# A nanobody interface with TRM112 homolog A

The target is multifunctional methyltransferase subunit TRM112 homolog A: MRLITHNMLSCNIKGVTSGFPLRIEAGNVIEKEVDFNPDFIRHMFAKIEWKALVEGARSMGYAELPEESPDAAVLKSDEPFLKKLHHALLELHLEEGALVCPETGRKFPVNKGIPNMLLHEDEV

The starting nanobody, numbered sequentially along its chain, is: DVQLVESGGGLVQAGGSLRLSCAASGFTVGDRNAYWGRQAPGKGREWVSGIFVLFRLTYYASSVKGRFTISRDNAKNTLYLQMNNLKPEDTALYYCATSKNLDDFMYDDADYWGQGTQVTVSS

Co-folded model of the target and the binder:
């Protein structure tokens, strides 16, 4: 599971109102190279919840993102920053672990890079 | 069996429009990330557009943004690319692709490609 996916996932258990971001319990994190596409990174940035990305990256062992969201000038011209963002979003993979609802503590397992977000019948 | 079949290509004058179709079988088109790519003669594959399940959003390459629109019709199990204000540089083989893994955001991560449909834009 990549952090770009993590940034889009919430706990959808009935009655949960604060199910984002999911807490990452990292069992195995790997890195895979992805061809750098700055146009895609700039396009997707508007949809990223920045604090959730920084926290998720730290949970996966990557601490090089600034705590504050960058401004538009950085996104246009700072290629070293765009490469850090690319690395965090697309090149870090949670292969084994869990995603944890911050409100209920419900664990969603991640196996072979795939999160199981399936809810039980009594959770809907 | 997963199948993707593109249609709607052809010869068109610059400034014209075409609508490409991608008929899917063996899966529900709305359940997967889907993409349009193109390949001009003598060039590598270029990612044109994507539609993502998790985002409920679309992506467009800067070269086509504002001119091309990706959409899907779940009742017909079909992905579309509406191409307006076509330019000679849009001449390419266009193909759709899909991935069953929702974590696959990049066109090059797709696990299945169609055969393609030719679009030729004359000046």
């Amino acid at each position: 599971m990549r952090l770009i996916t993590h940034n889009m996932l919430s706990c959808n258990i009935k009655g949960v109102t604060s199910g984002f971001p999911l807490r990452i319990e990292a069992g195995n994190v790997i890195e895979k190279e992805v061809d750098f596409n700055p146009d895609f990174i700039r396009h997707m940035f508007a949809k990223i919840e920045w604090k959730a990305l920084v926290e998720g990256a730290r949970s996966m062992g990557y601490a090089e993102l600034p705590e504050e969201s960058p401004d538009a000038a950085v996104l246009k011209s700072d290629e070293p920053f765009l490469k850090k963002l690319h690395h965090a979003l697309l090149e870090l993979h949670l292969e084994e672990g869990a995603l944890v609802c911050p409100e209920t503590g419900r664990k969603f397992p991640v196996n072979k890079g795939i999160p199981n977000m399936l809810l039980h019948e009594d959770e809907v | 069996d997963v199948q993707l079949v593109e249609s709607g290509g052809g010869l068109v004058q610059a400034g014209g429009s075409l609508r490409l179709s991608c008929a899917a079988s063996g899966f529900t088109v709305g359940d997967r990330n889907a993409y349009w790519g193109r390949q001009a003669p003598g060039k590598g594959r270029e990612w044109v557009s994507g539609i993502f399940v998790l985002f409920r959003l679309t992506y467009y390459a800067s070269s086509v943004k504002g001119r091309f629109t990706i959409s899907r019709d779940n009742a017909k199990n079909t992905l579309y690319l509406q191409m307006n204000n076509l330019k000679p540089e849009d001449t390419a083989l266009y193909y759709c692709a899909t991935s069953k893994n929702l974590d696959d955001f990049m066109y090059d991560d797709a696990d299945y490609w169609g055969q393609g449909t030719q679009v030729t834009v004359s000046s």

Every structure and every effect on binding described here is computed rather than measured.

## CDR2 and CDR3 around the target's F40 and I4

The first variant combines L to I at position 54 with Y to R at position 59, both in CDR2, and is predicted to bind more weakly than the start. Binder L54 only grazes target T5, M8 and L9, whereas Y59 rests against target F40 and H43 and hydrogen-bonds to D39. The variant cannot be placed reliably, so its contacts are unknown, but the lost ring is the likelier cause.

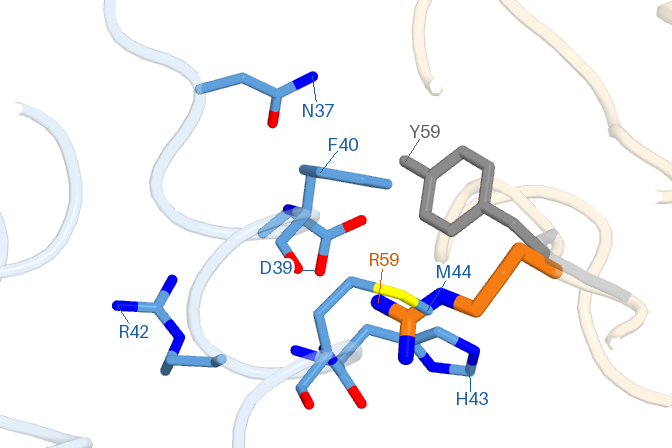
Y to R at position 59, overlaid on the earlier pose near target D39, F40 and H43, with the old side chain gray, the new one orange and target residues blue. In every panel, a dashed line is a polar contact in that particular model; the text goes by what most predictions agree on, which may be fewer bonds.

In CDR3, F to L at position 105 with M to Y at position 106 is predicted to impair binding. Binder F105 covers target I4 and T5, and M106 lies against target F40 and L90. No dependable pose emerges; leucine may cover too little, or tyrosine may fit poorly where flexible methionine sat.

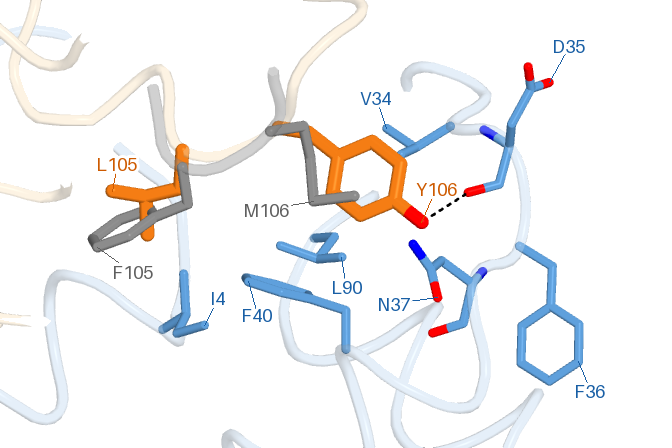
F to L at position 105 and M to Y at position 106, near target I4, F40 and L90.

Y to G at position 59 is predicted to weaken binding. The new arrangement is uncertain, but glycine has no side chain to replace the packing on target F40 and H43 or the hydrogen bond to D39.

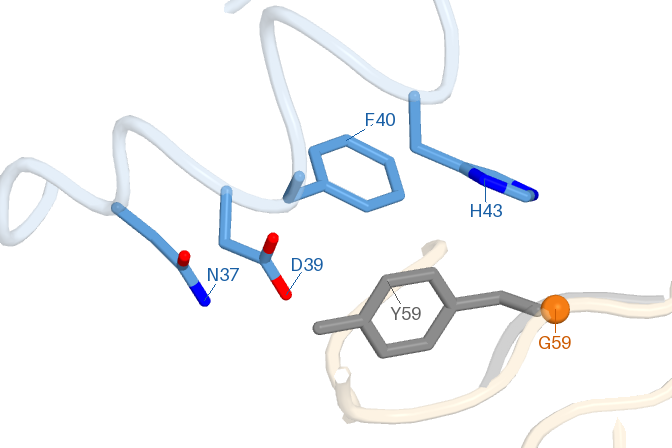
Y to G at position 59, overlaid on the earlier pose beside target D39, F40 and H43.

With F to Y at position 105, the nanobody is predicted to bind more tightly, and this variant replaces the start as the incumbent. The ring still lies on target I4 and T5, and the residue now hydrogen-bonds to T5, while binder M106 gains contact with target N37. The added hydroxyl probably suits a spot where a polar threonine adjoins a hydrophobic isoleucine.

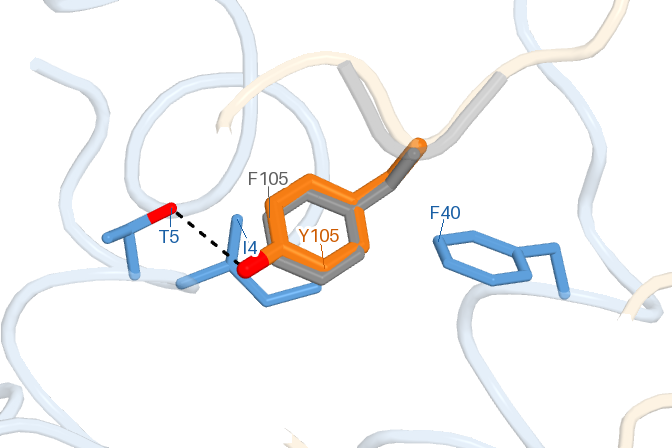
F to Y at position 105, with target I4, T5 and F40.

F to L at position 52, in CDR2, is predicted to impair binding severely. The incumbent's F52 sits against target F40, while the variant has no trustworthy pose. Since leucine is also hydrophobic, the ring's reach or flat shape seems to matter.

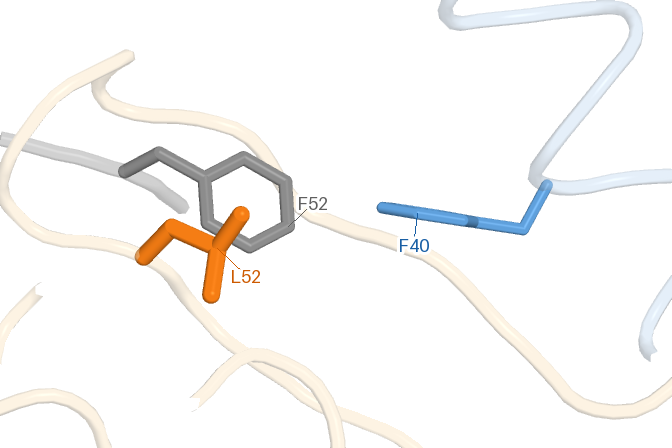
F to L at position 52, beside target F40.

A variant carrying D to Q at position 104 and M to A at position 106 is predicted to bind far more weakly. Binder D104 forms a salt bridge with target R2, and M106 contacts target N37, F40 and L90. Glutamine lacks the charge and alanine the reach, but with no reliable pose the blame cannot be divided.

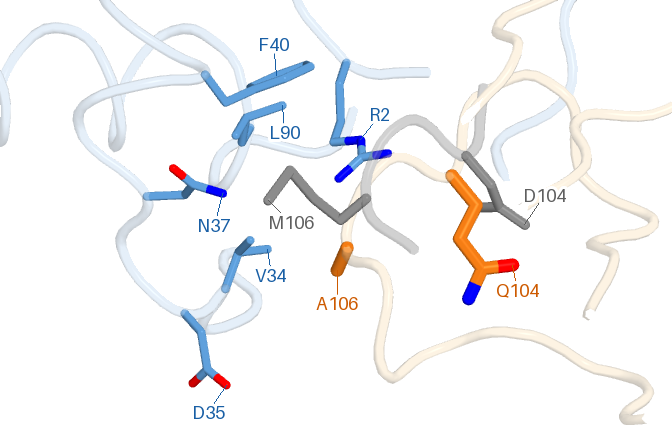
D to Q at position 104 and M to A at position 106, near target R2, N37, F40 and L90.

D to L at position 103 together with Y to L at position 105 is predicted to impair binding greatly. Binder D103 nestles against target M1 and R2, with hydrogen bonds to R2 and T5, and Y105 also bonds to that threonine. The variant's placement is unresolved, but leucine side chains cannot hydrogen-bond, which plausibly leaves this polar patch unsatisfied.

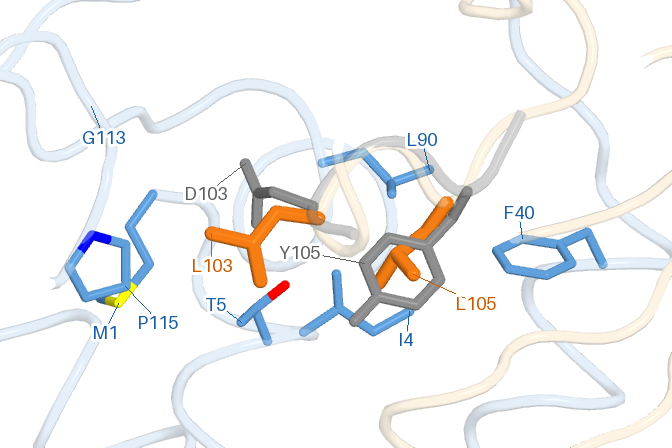
D to L at position 103 and Y to L at position 105, overlaid on the earlier pose near target M1, I4 and T5.

After Y to T at position 59, the nanobody is predicted to bind much more weakly. In this incumbent, Y59 leans on target F40 and H43. Threonine keeps a hydroxyl but is probably too short to cover those rings, although no firm pose confirms it.

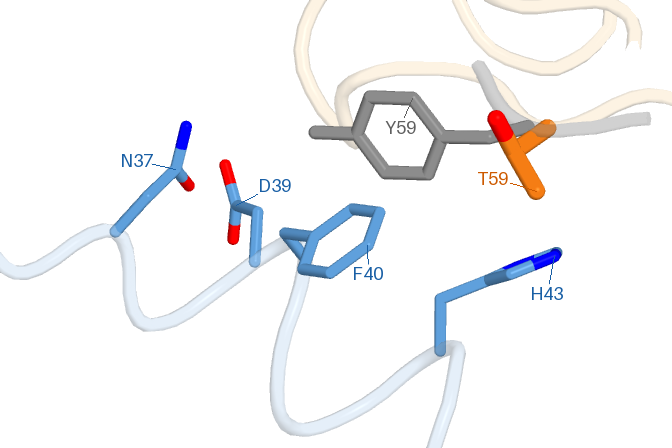
Y to T at position 59, with target N37, D39, F40 and H43.

Pairing Y to L at position 105 with D to K at position 108 is predicted to impair binding. Binder D108 lies near the like-charged target D35, so lysine might seem helpful. The new contacts are unknown, and any benefit may be outweighed by losing the tyrosine's hold on target I4 and T5.

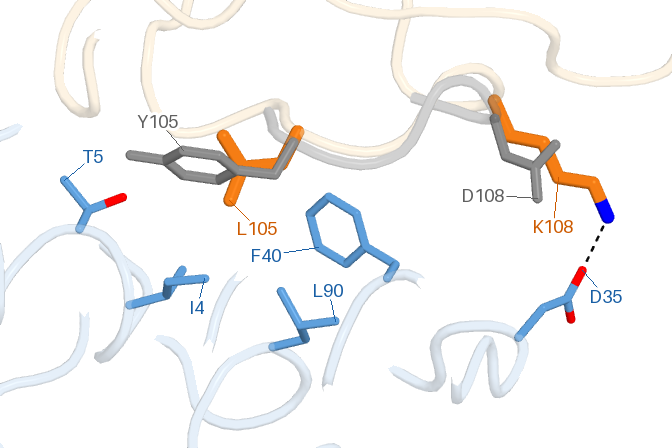
Y to L at position 105 and D to K at position 108, near target I4, T5 and D35.

Y to N at position 59 is predicted to weaken binding sharply, and the complex cannot be modelled with confidence. Like glycine and threonine, asparagine offers no aromatic face to target F40 and H43, suggesting that polarity alone is no substitute for the ring.

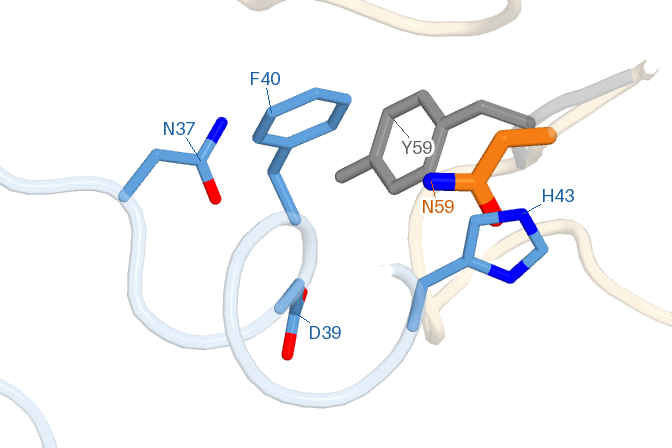
Y to N at position 59, overlaid on the earlier pose beside target D39, F40 and H43.

## The target's R2 and the neighbouring helices

D to A at position 104 combined with D to E at position 109 is predicted to improve binding, and both mutations join Y105 in the incumbent. Both aspartates formed salt bridges with target R2. Now A104 only brushes that arginine, E109 keeps its bridge, and binder D103 gains one. The acids may be better arranged around R2, though neither mutation can be credited alone.

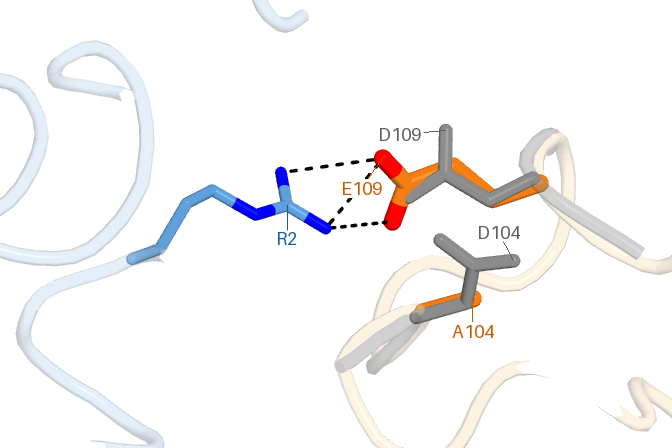
D to A at position 104 and D to E at position 109, around target R2.

With M to Y at position 106 and E to Y at position 109, the nanobody is predicted to bind far more weakly. The mutations replace the methionine against target F40 and L90 and remove a charge paired with R2. Either could be responsible, and there is no dependable pose to consult.

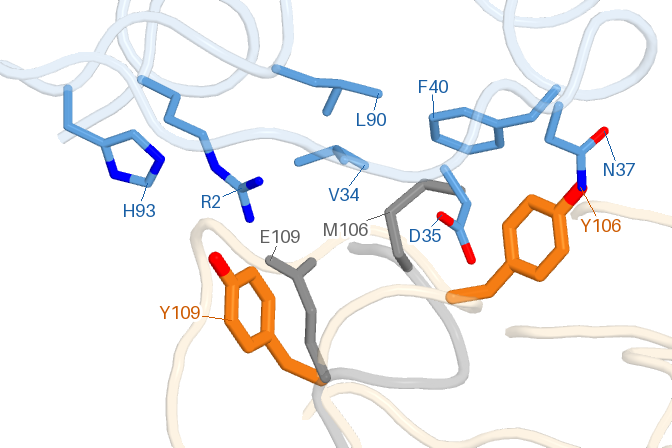
M to Y at position 106 and E to Y at position 109, overlaid on the earlier pose near target R2, F40 and L90.

L to Q at position 54 plus E to Y at position 109 is predicted to impair binding heavily. The incumbent's L54 makes only glancing contact with target T5 and M8, so the lost salt bridge to target R2 is the stronger suspect. The variant's own contacts remain undetermined.

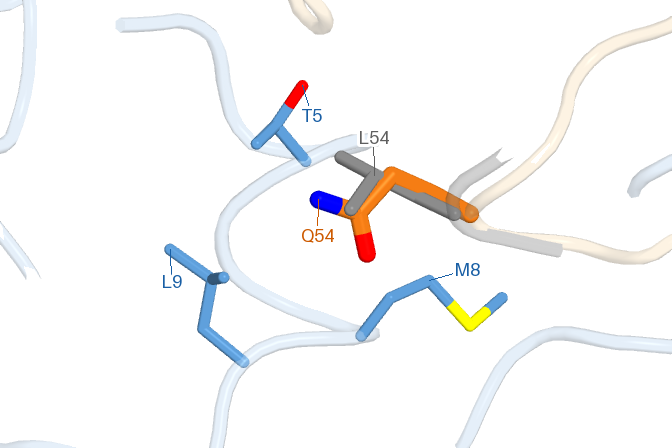
L to Q at position 54, with target T5, M8 and L9.

The variant with T to Y at position 58 and D to Y at position 103 is predicted to bind much more weakly. Binder T58 hydrogen-bonds to target H43 through its backbone, which tyrosine could in principle still do. D103 uses its side chain to engage target R2 and T5, and a bulky neutral ring seems a poor replacement, though no reliable pose shows this.

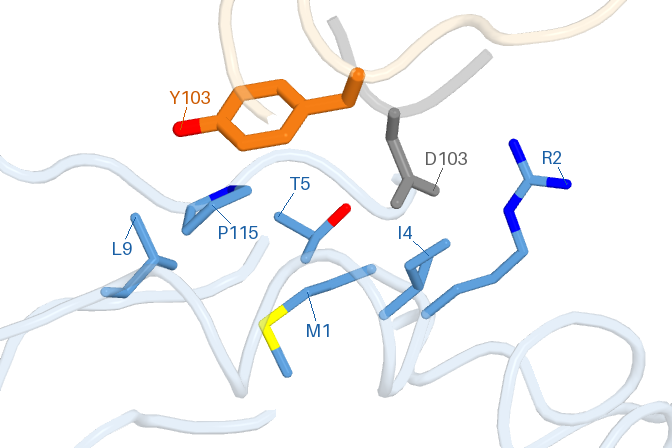
D to Y at position 103, near target M1, R2 and T5.

## CDR2 along the target's M44 and K47

F to L at position 55 with L to M at position 57 is predicted to improve binding, and the pair is carried forward. Binder L55 touches target I4, M8 and M44 as the phenylalanine did. Where L57 met only target K47, M57 also reaches H43 and M44, although binder M106 loses contact with target L90. The longer, flexible methionine may settle better along this helix, but its effect is not isolated.

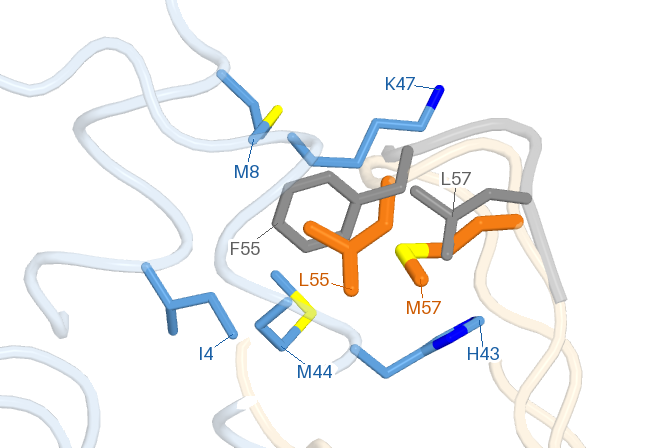
F to L at position 55 and L to M at position 57, against target I4, M8, H43, M44 and K47.

## CDR3 beside the target's D35 and R2

D to S at position 108 is predicted to leave binding essentially unchanged, so the incumbent keeps its aspartate. Serine removes the like charge near target D35 and makes no lasting contact, while binder M106 regains target L90. The apparent repulsion presumably costs little.

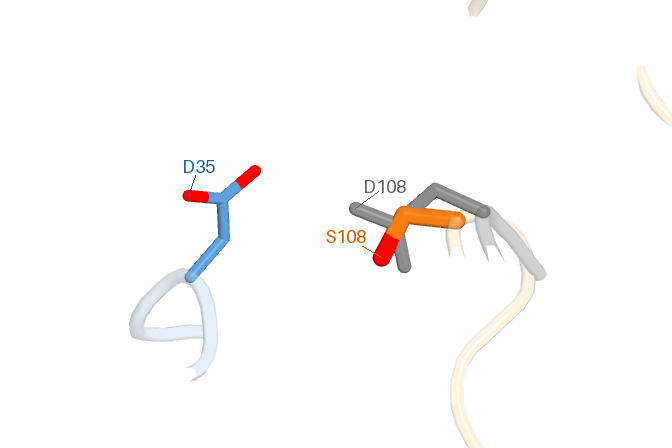
D to S at position 108, beside target D35.

E to Q at position 109 is predicted to impair binding severely. Glutamine still hydrogen-bonds to target R2, but the salt bridge is gone. Because the two side chains are nearly the same size, this points to charge as the requirement, consistent with both variants that put tyrosine here.

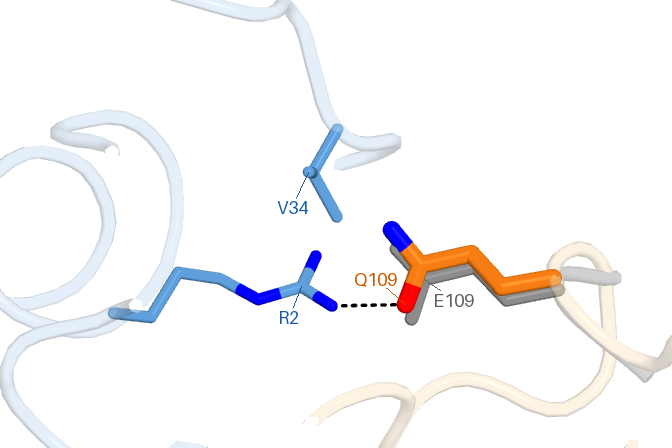
E to Q at position 109, with target R2 and V34.

## The whole interface

The best design carries L55, M57, A104, Y105 and E109. It is predicted to bind far more tightly than the start, with moderate confidence in the modelled interface.

Its sequence is: DVQLVESGGGLVQAGGSLRLSCAASGFTVGDRNAYWGRQAPGKGREWVSGIFVLLRMTYYASSVKGRFTISRDNAKNTLYLQMNNLKPEDTALYYCATSKNLDAYMYDEADYWGQGTQVTVSS

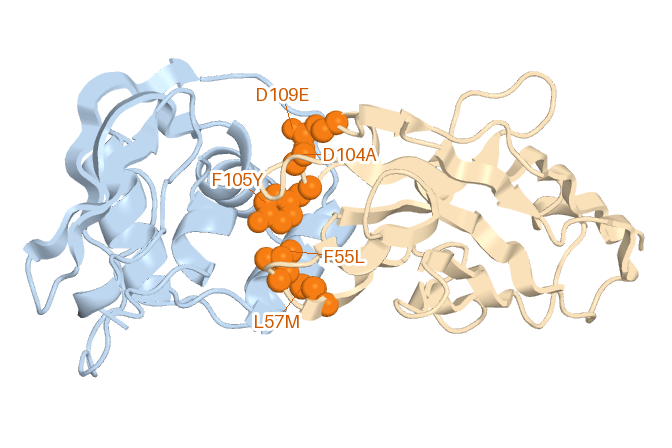
The final complex, with the target pale blue, the binder pale orange and side chains that differ from the start as orange spheres.

At the target's N terminus, the predictions favor acidic binder residues paired with R2: aspartate at 103, which also hydrogen-bonds to target T5, and glutamate at 109. Position 104 can give up its charge, at least alongside E109. Tyrosine is preferred at 105, where it combines packing on target I4 with a hydrogen bond to T5.

Around target F40, the predictions favor aromatic rings at binder positions 52 and 59. Framework W47 and CDR3 M106 complete that cluster, though the former is untested and the latter changes only in pairs. Leucine at 55 and methionine at 57 together suit the surface around target M44, while the backbone of binder T58 holds target H43.

The predictions argue against neutralizing position 109, replacing the rings at 52 or 59 with smaller side chains, and, on evidence from paired mutations, putting bulky neutral residues at 103 or leucine at 105. Removing the like charge at 108 brings no evident gain.